Shaping a minibinder against a cupin domain protein

The target is an (S)-ureidoglycine aminohydrolase cupin domain-containing protein, and the sequence used here may be just one domain of it. The binding site spans several strands and their neighboring loops, mixing aromatic side chains with acidic ones.

Target sequence: MSDRLIRFDKAAMEPETGAPDKAKVRSGRPTQKTWNFEDDGNGLFAGIWESSAGEWDVEYTEWEFFHILEGVSVLTEEGGEPVKLTAGDSFVIRPGFKGRWRVVEPTKKHYVVKV

The starting binder has 73 residues and meets the target mainly through its opening loop and first helix.

Starting sequence: QANRGYPPKSMGLSLARFINRLLDKAERDGDRAAFREAEDLLPKFRHFFGGDDEELARLGQALIERVERVRQQ

Every structure here is a model, and computation alone decides whether a change strengthens, weakens or preserves binding. Each round makes replacements in the current lead, the best binder so far, which at first is the starting design.

The first round pairs R4H with S14D. The binder's R4, in the opening loop, grazes target E62, while its S14, in the first helix, hydrogen bonds to target D39 and rests on target F45. Is the predicted result a gain, a loss or neutral? A large loss. H4 finds contacts with the target's W49, W56, Y60 and K109, but D14 puts a negative charge beside D39. Repulsion is a plausible cause, though this pair cannot separate the two effects.

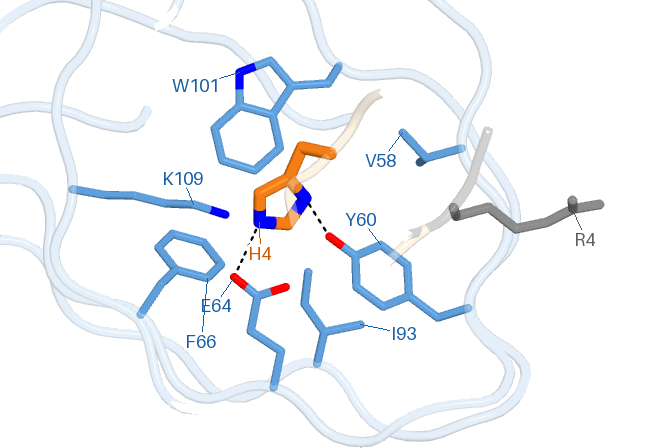
R4H near target Y60 and K109, with the old binder laid onto the new pose, the old side chain gray, the new one orange and target residues blue. Only one of the repeated predictions is pictured each time, with dashes for its possible hydrogen bonds; the text counts only contacts that most of the models share.

Next come P8T and R21L. The binder's loop residue P8 lies against target E16 and T34, and its R21, in the first helix, hydrogen bonds to target N42 and the backbone of G41. Is the pair a predicted upgrade? No, it's a downgrade. T8 keeps proline's neighbors and adds a hydrogen bond to E16, while L21 makes no lasting contact. Either replacement could be responsible.

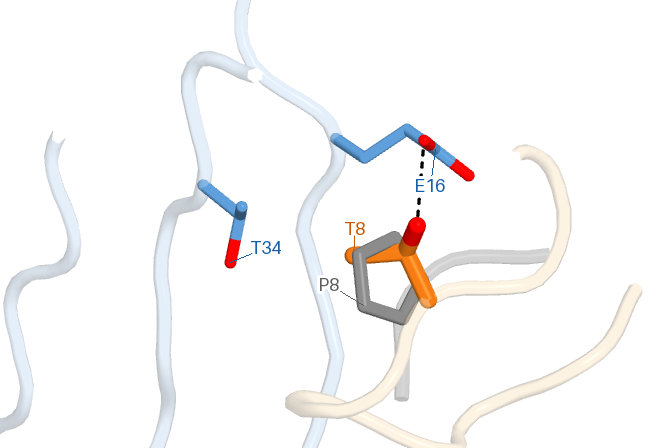
P8T with target E16 and T34.

Y6G removes a loop ring that leans on target A19, P20 and W49. It comes with F45Y, at a position in the binder's second helix that makes no steady target contact. True or false: predicted binding changes very little? True. G6 only brushes target A19, P20 and Q32, and Y45 stays out of the interface. The ring may contribute little in this pose, or a new contact between binder F48 and target E62 may compensate. The current lead stays.

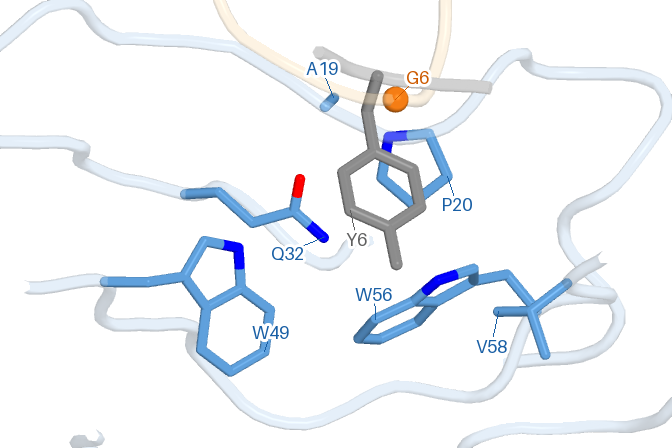
Y6G with target A19, P20, Q32 and W49.

K44E reverses a charge in the second helix, where the lysine just reaches target T61. Gain, loss or neutral? A predicted loss. The pose shifts and E44 settles against T61, while the binder's loop picks up target G18 and W56. The added contacts don't explain the decline, but an extra negative charge may be unwelcome so near target E62.

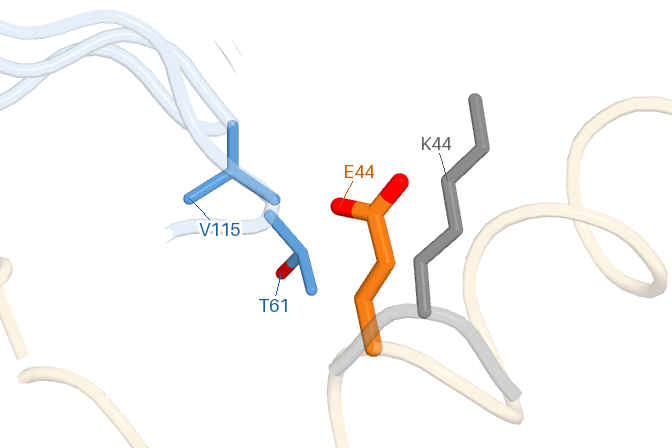
K44E with target T61 and V115.

M11G strips a first-helix side chain that nestles against target N36, F45 and Y111. Is that an upgrade? No, binding is predicted to weaken. Glycine scarcely reaches F45, and binder L15 loses its contact with target V115. Methionine probably matters because its flexible, nonpolar chain covers the aromatic patch, and glycine may also loosen the helix.

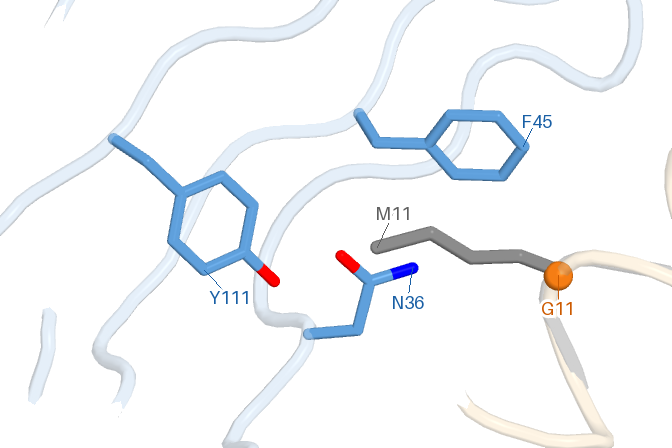
M11G with target N36, F45 and Y111.

N3R and P8L both alter the opening loop, where N3 has no regular partner and P8 sits on target E16 and T34. True or false: the pair leaves binding much as it was? False; predicted binding deteriorates. R3 forms a salt bridge with target E62 and touches Y60, and L8 keeps proline's contacts. That looks attractive, so the contacts offer no explanation. Losing proline's stiffness is one possibility.

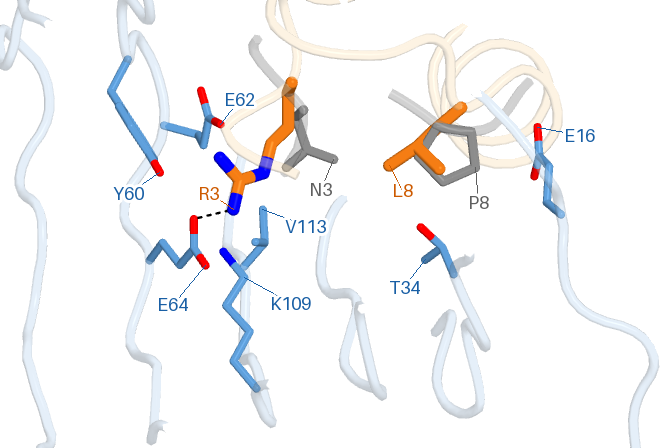
N3R and P8L with target E16, T34, Y60 and E62.

Now S14D comes alone, replacing the serine that hydrogen bonds to target D39 and touches target F45. Gain, loss or neutral? A large predicted loss. D14 presses against D39, so a hydrogen bond gives way to neighboring carboxylates that likely repel. This replacement is enough by itself to produce a decline like that of the first round.

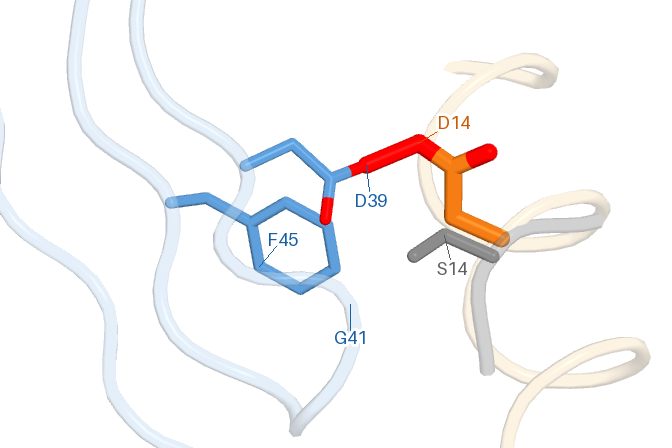
S14D with target D39, G41 and F45.

S14V puts an uncharged side chain in place of that same partner of target D39. Is it an upgrade? No, it's a steep predicted downgrade. Valine contacts target D39, G41 and F45 but cannot hydrogen bond through its side chain, and binder R21 loses its bond to target N42. Avoiding like charges is evidently not enough. The spot seems to need a small hydrogen bond donor, which neither valine nor aspartate supplies.

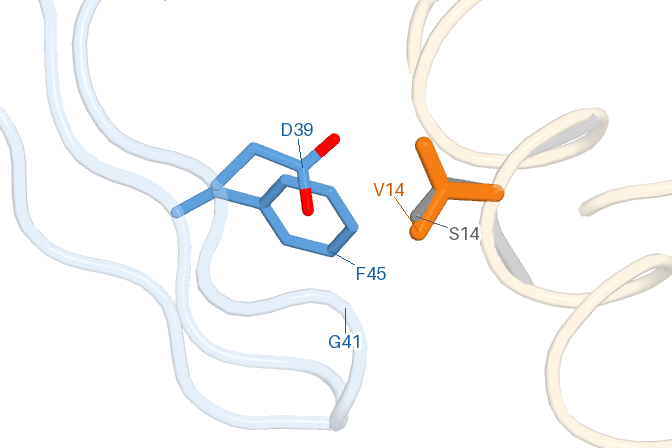
S14V with target D39, G41 and F45.

A2K changes a loop residue with no steady target contact, and F18W enlarges a first-helix ring lying on target G41 and N42. True or false: predicted binding hardly moves? False; it improves, and this design becomes the current lead. W18 hydrogen bonds to target N42 and extends to G43, while K2 remains unengaged. The pose shifts, letting binder Y6 hydrogen bond to target E64 and touch K109. Tryptophan's broader ring and its NH donor are an appealing explanation, but neither replacement is tested alone. Both carry forward.

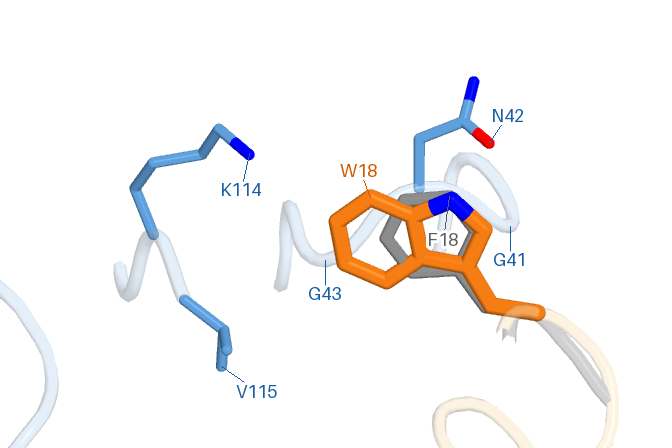
F18W with target G41, N42 and G43.

G5N adds a side chain to a loop glycine whose backbone, in the current lead, hydrogen bonds to target T34. Gain, loss or neutral? The prediction is a loss. The pose moves, N5 merely skims target G18 and A19, and binder Y6 loses its bonds to target Q32 and E64. Glycine's small size and backbone freedom probably let the loop seat its neighbor.

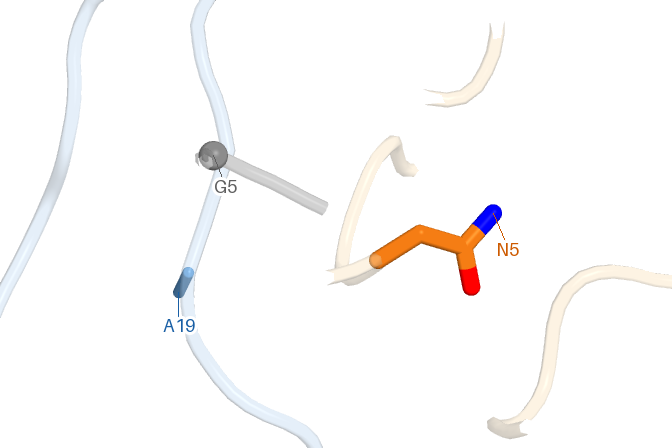
G5N near target A19, with the old binder laid onto the new pose.

M11K and S14R bring positive charges into the first helix, where M11 covers target F45 and Y111 and S14 bonds to target D39. Is this an upgrade? No, predicted binding falls sharply. The model cannot place the binder reliably, so there are no new contacts to read. Arginine might seem a natural match for D39, but it may be too bulky, and lysine may suit the aromatic patch poorly. Their effects can't be separated.

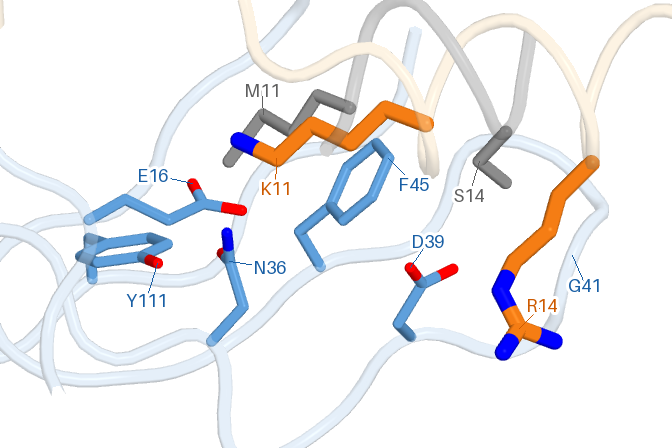
S14R and M11K with target D39, F45 and Y111.

R21E reverses the charge of the arginine that hydrogen bonds to target N42 and the G41 backbone. True or false: predicted binding changes very little? True, and the current lead stays. E21 makes no consistent contact with the target, yet little is lost. The arginine's bonds seem dispensable, perhaps because water can satisfy the same groups.

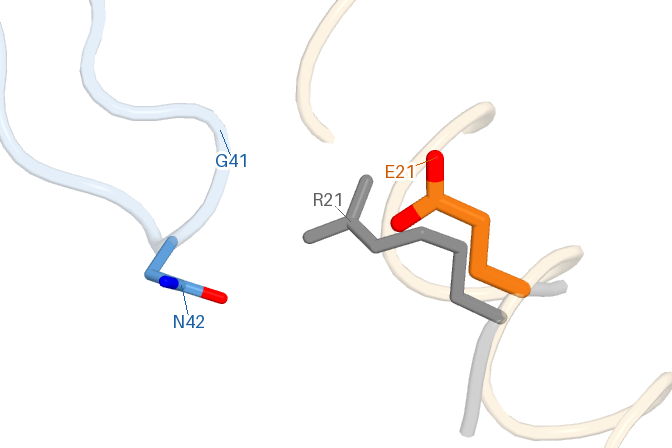
R21E with target G41 and N42.

K9P sits at the start of the first helix, where the lysine's backbone hydrogen bonds to target E16. Gain, loss or neutral? A predicted loss. P9 hardly meets E16, the pose shifts, and binder Y6 parts from target E64 and K109. Proline often suits the start of a helix, but it lacks a backbone NH, which is probably what E16 needs here.

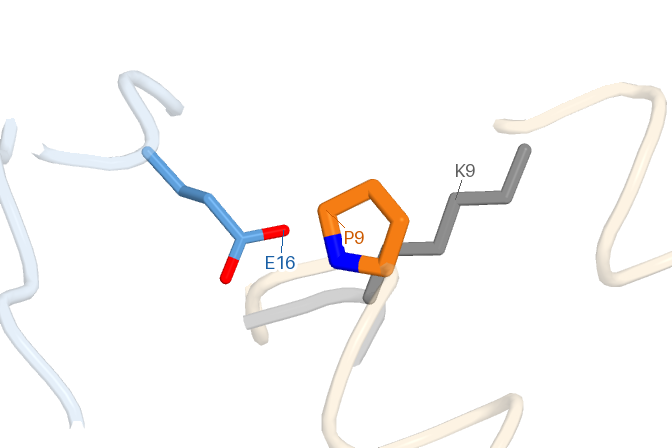
K9P with target E16.

R21Y swaps the arginine bonded to target G41 and N42 for an aromatic ring. Is it an upgrade? No, it's a large predicted downgrade. Y21 finds no stable partner, and binder Y6 loses touch with target K109 and Y111. The missing arginine bonds can't be the whole story, since glutamate drops them too. The ring may disturb how the binder sits, though the contacts don't show how.

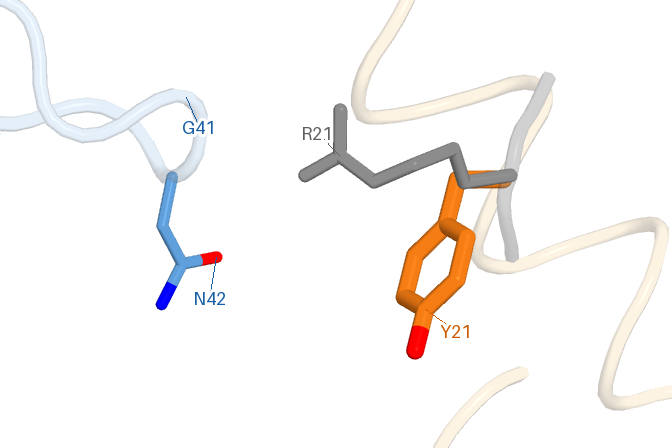
R21Y with target G41 and N42.

F48I replaces a second-helix ring that rests against target E62. True or false: predicted binding stays about level? False; it improves, and F48I joins the current lead. I48 still touches E62, and the additions appear elsewhere: binder Y6 reaches target T34, binder M11 meets target N36, and binder W18 meets target G41. The smaller, branched side chain may let the whole binder settle more snugly.

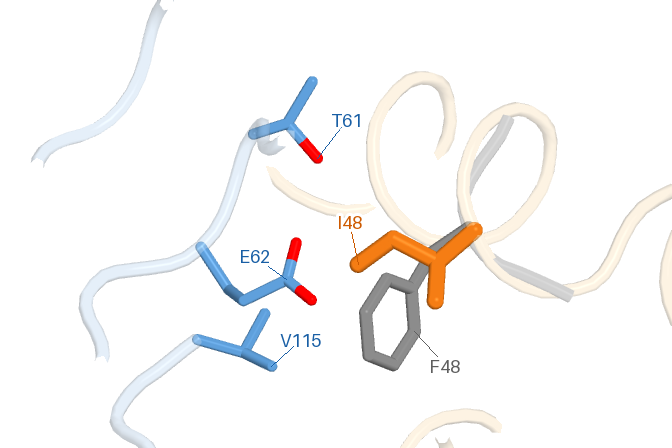
F48I with target T61, E62 and V115.

R21Q offers a neutral, polar substitute for the arginine that bonds to target G41 and N42. Gain, loss or neutral? Neutral, by prediction, so arginine stays. Q21 only grazes G41. Together with the glutamate and tyrosine results, this suggests that a flexible, polar side chain matters more here than any particular hydrogen bond.

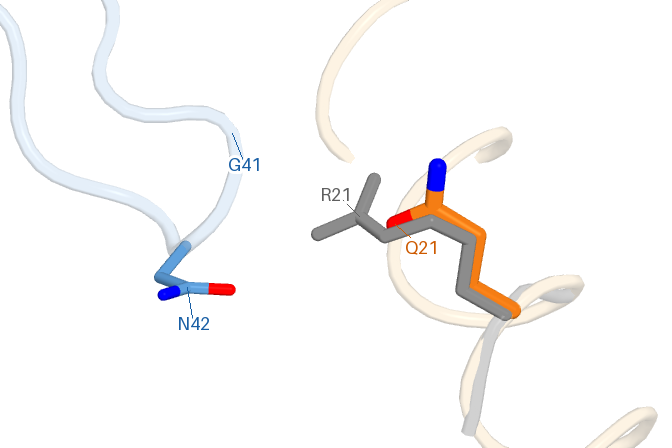
R21Q with target G41 and N42.

P8T returns on its own, again replacing the proline that lies against target E16 and T34. Is it an upgrade? No, it's a predicted downgrade. T8 keeps those contacts and hydrogen bonds to E16, and the backbone of binder G5 gains a bond to target T34. The extra bonds don't pay off, possibly because proline's ring holds the loop in a shape ready for binding.

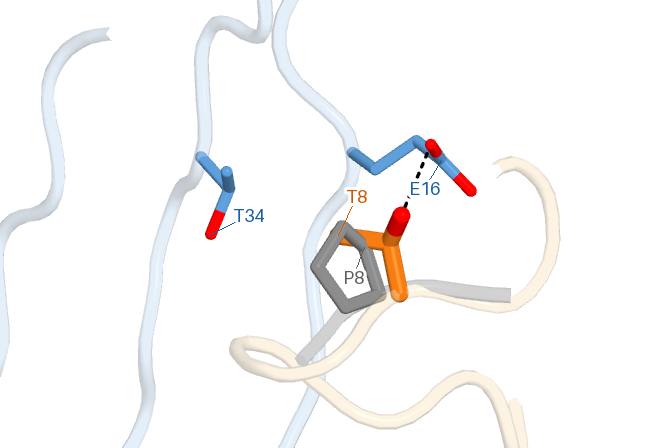
P8T with target E16 and T34.

N3Q and P7I change the loop again. In the current lead, N3 pairs backbone to backbone with target A19, and P7 lightly touches target E62. True or false: predicted binding is little affected? False; it deteriorates badly. The pose shifts, Q3 lands against target K24, and I7 still only brushes E62. Binder G5 loses its backbone bond to target A19, and binder Y6 lets go of target Q32 and T34. The loop seems to slip out of register, though neither replacement can be singled out.

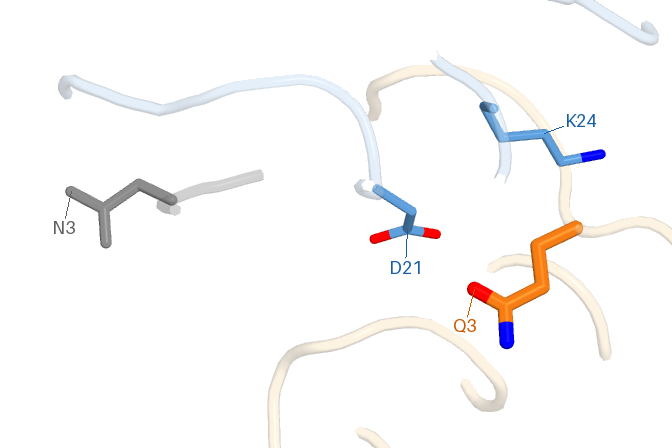
N3Q near target D21 and K24, with the old binder laid onto the new pose.

P8H puts a larger, aromatic side chain where proline meets target E16 and T34. Gain, loss or neutral? A large predicted loss. H8 makes only glancing contact with E16, and the pose moves. Binder N3 and G5 lose their backbone bonds to target A19, and binder Y6 loses its bond to target Q32. Like threonine, histidine lacks proline's constraint, and its bulk may further unseat the loop.

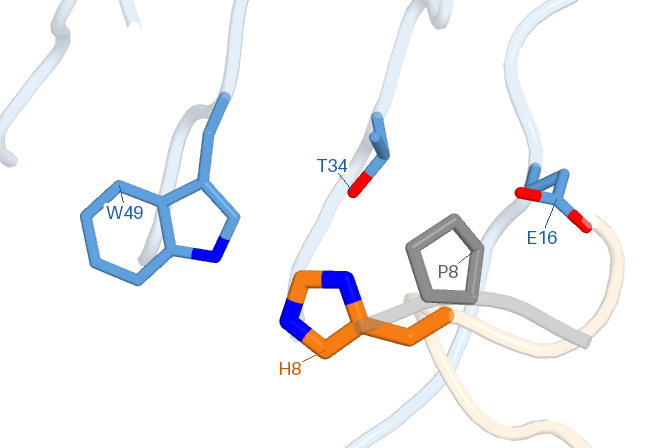
P8H with target E16, T34 and W49.

The best design overall carries A2K, F18W and F48I. It is predicted to bind far better than the starting design, and its interface is modelled with confidence.

Final sequence: QKNRGYPPKSMGLSLARWINRLLDKAERDGDRAAFREAEDLLPKFRHIFGGDDEELARLGQALIERVERVRQQ

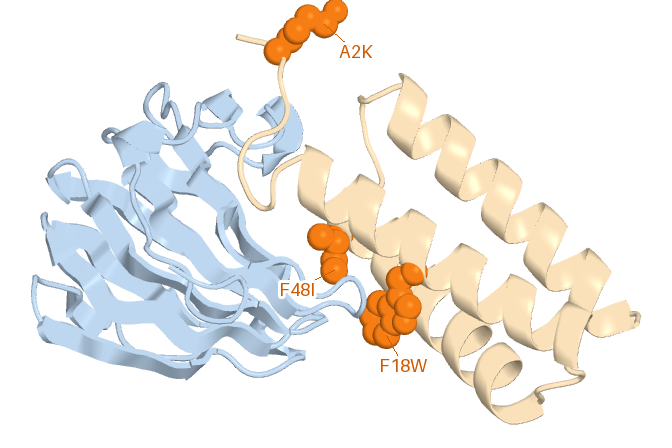
The whole final complex, with the target pale blue, the binder pale orange and side chains that differ from the start as orange spheres.

So what does this target want? The predictions favor an opening loop that keeps its shape, with glycine at binder position 5, proline at 8, and the backbones of N3 and G5 paired with target A19. Position 9 should keep a backbone NH for target E16, which binder S10 also bonds to. Binder Y6 ends up against target W49, K109 and Y111 and hydrogen bonded to E64, although its removal is tried only in the starting pose, where it makes little difference.

Along the first helix, the predictions favor a nonpolar methionine at 11 over target F45 and Y111, and above all a small hydrogen bond donor, serine, at 14 beside target D39. Tryptophan at 18 appears to suit the target's G41 to G43 loop, though it shares the credit with A2K. Position 21 accepts arginine, glutamate or glutamine. In the second helix, lysine is preferred to glutamate at 44, and isoleucine to phenylalanine at 48.

The predictions argue against aspartate or valine at 14, glycine at 11, tyrosine at 21, proline at 9, and replacements that unsettle the loop. They also caution against judging a design by its new bonds, since several variants gain one and are still expected to bind less well.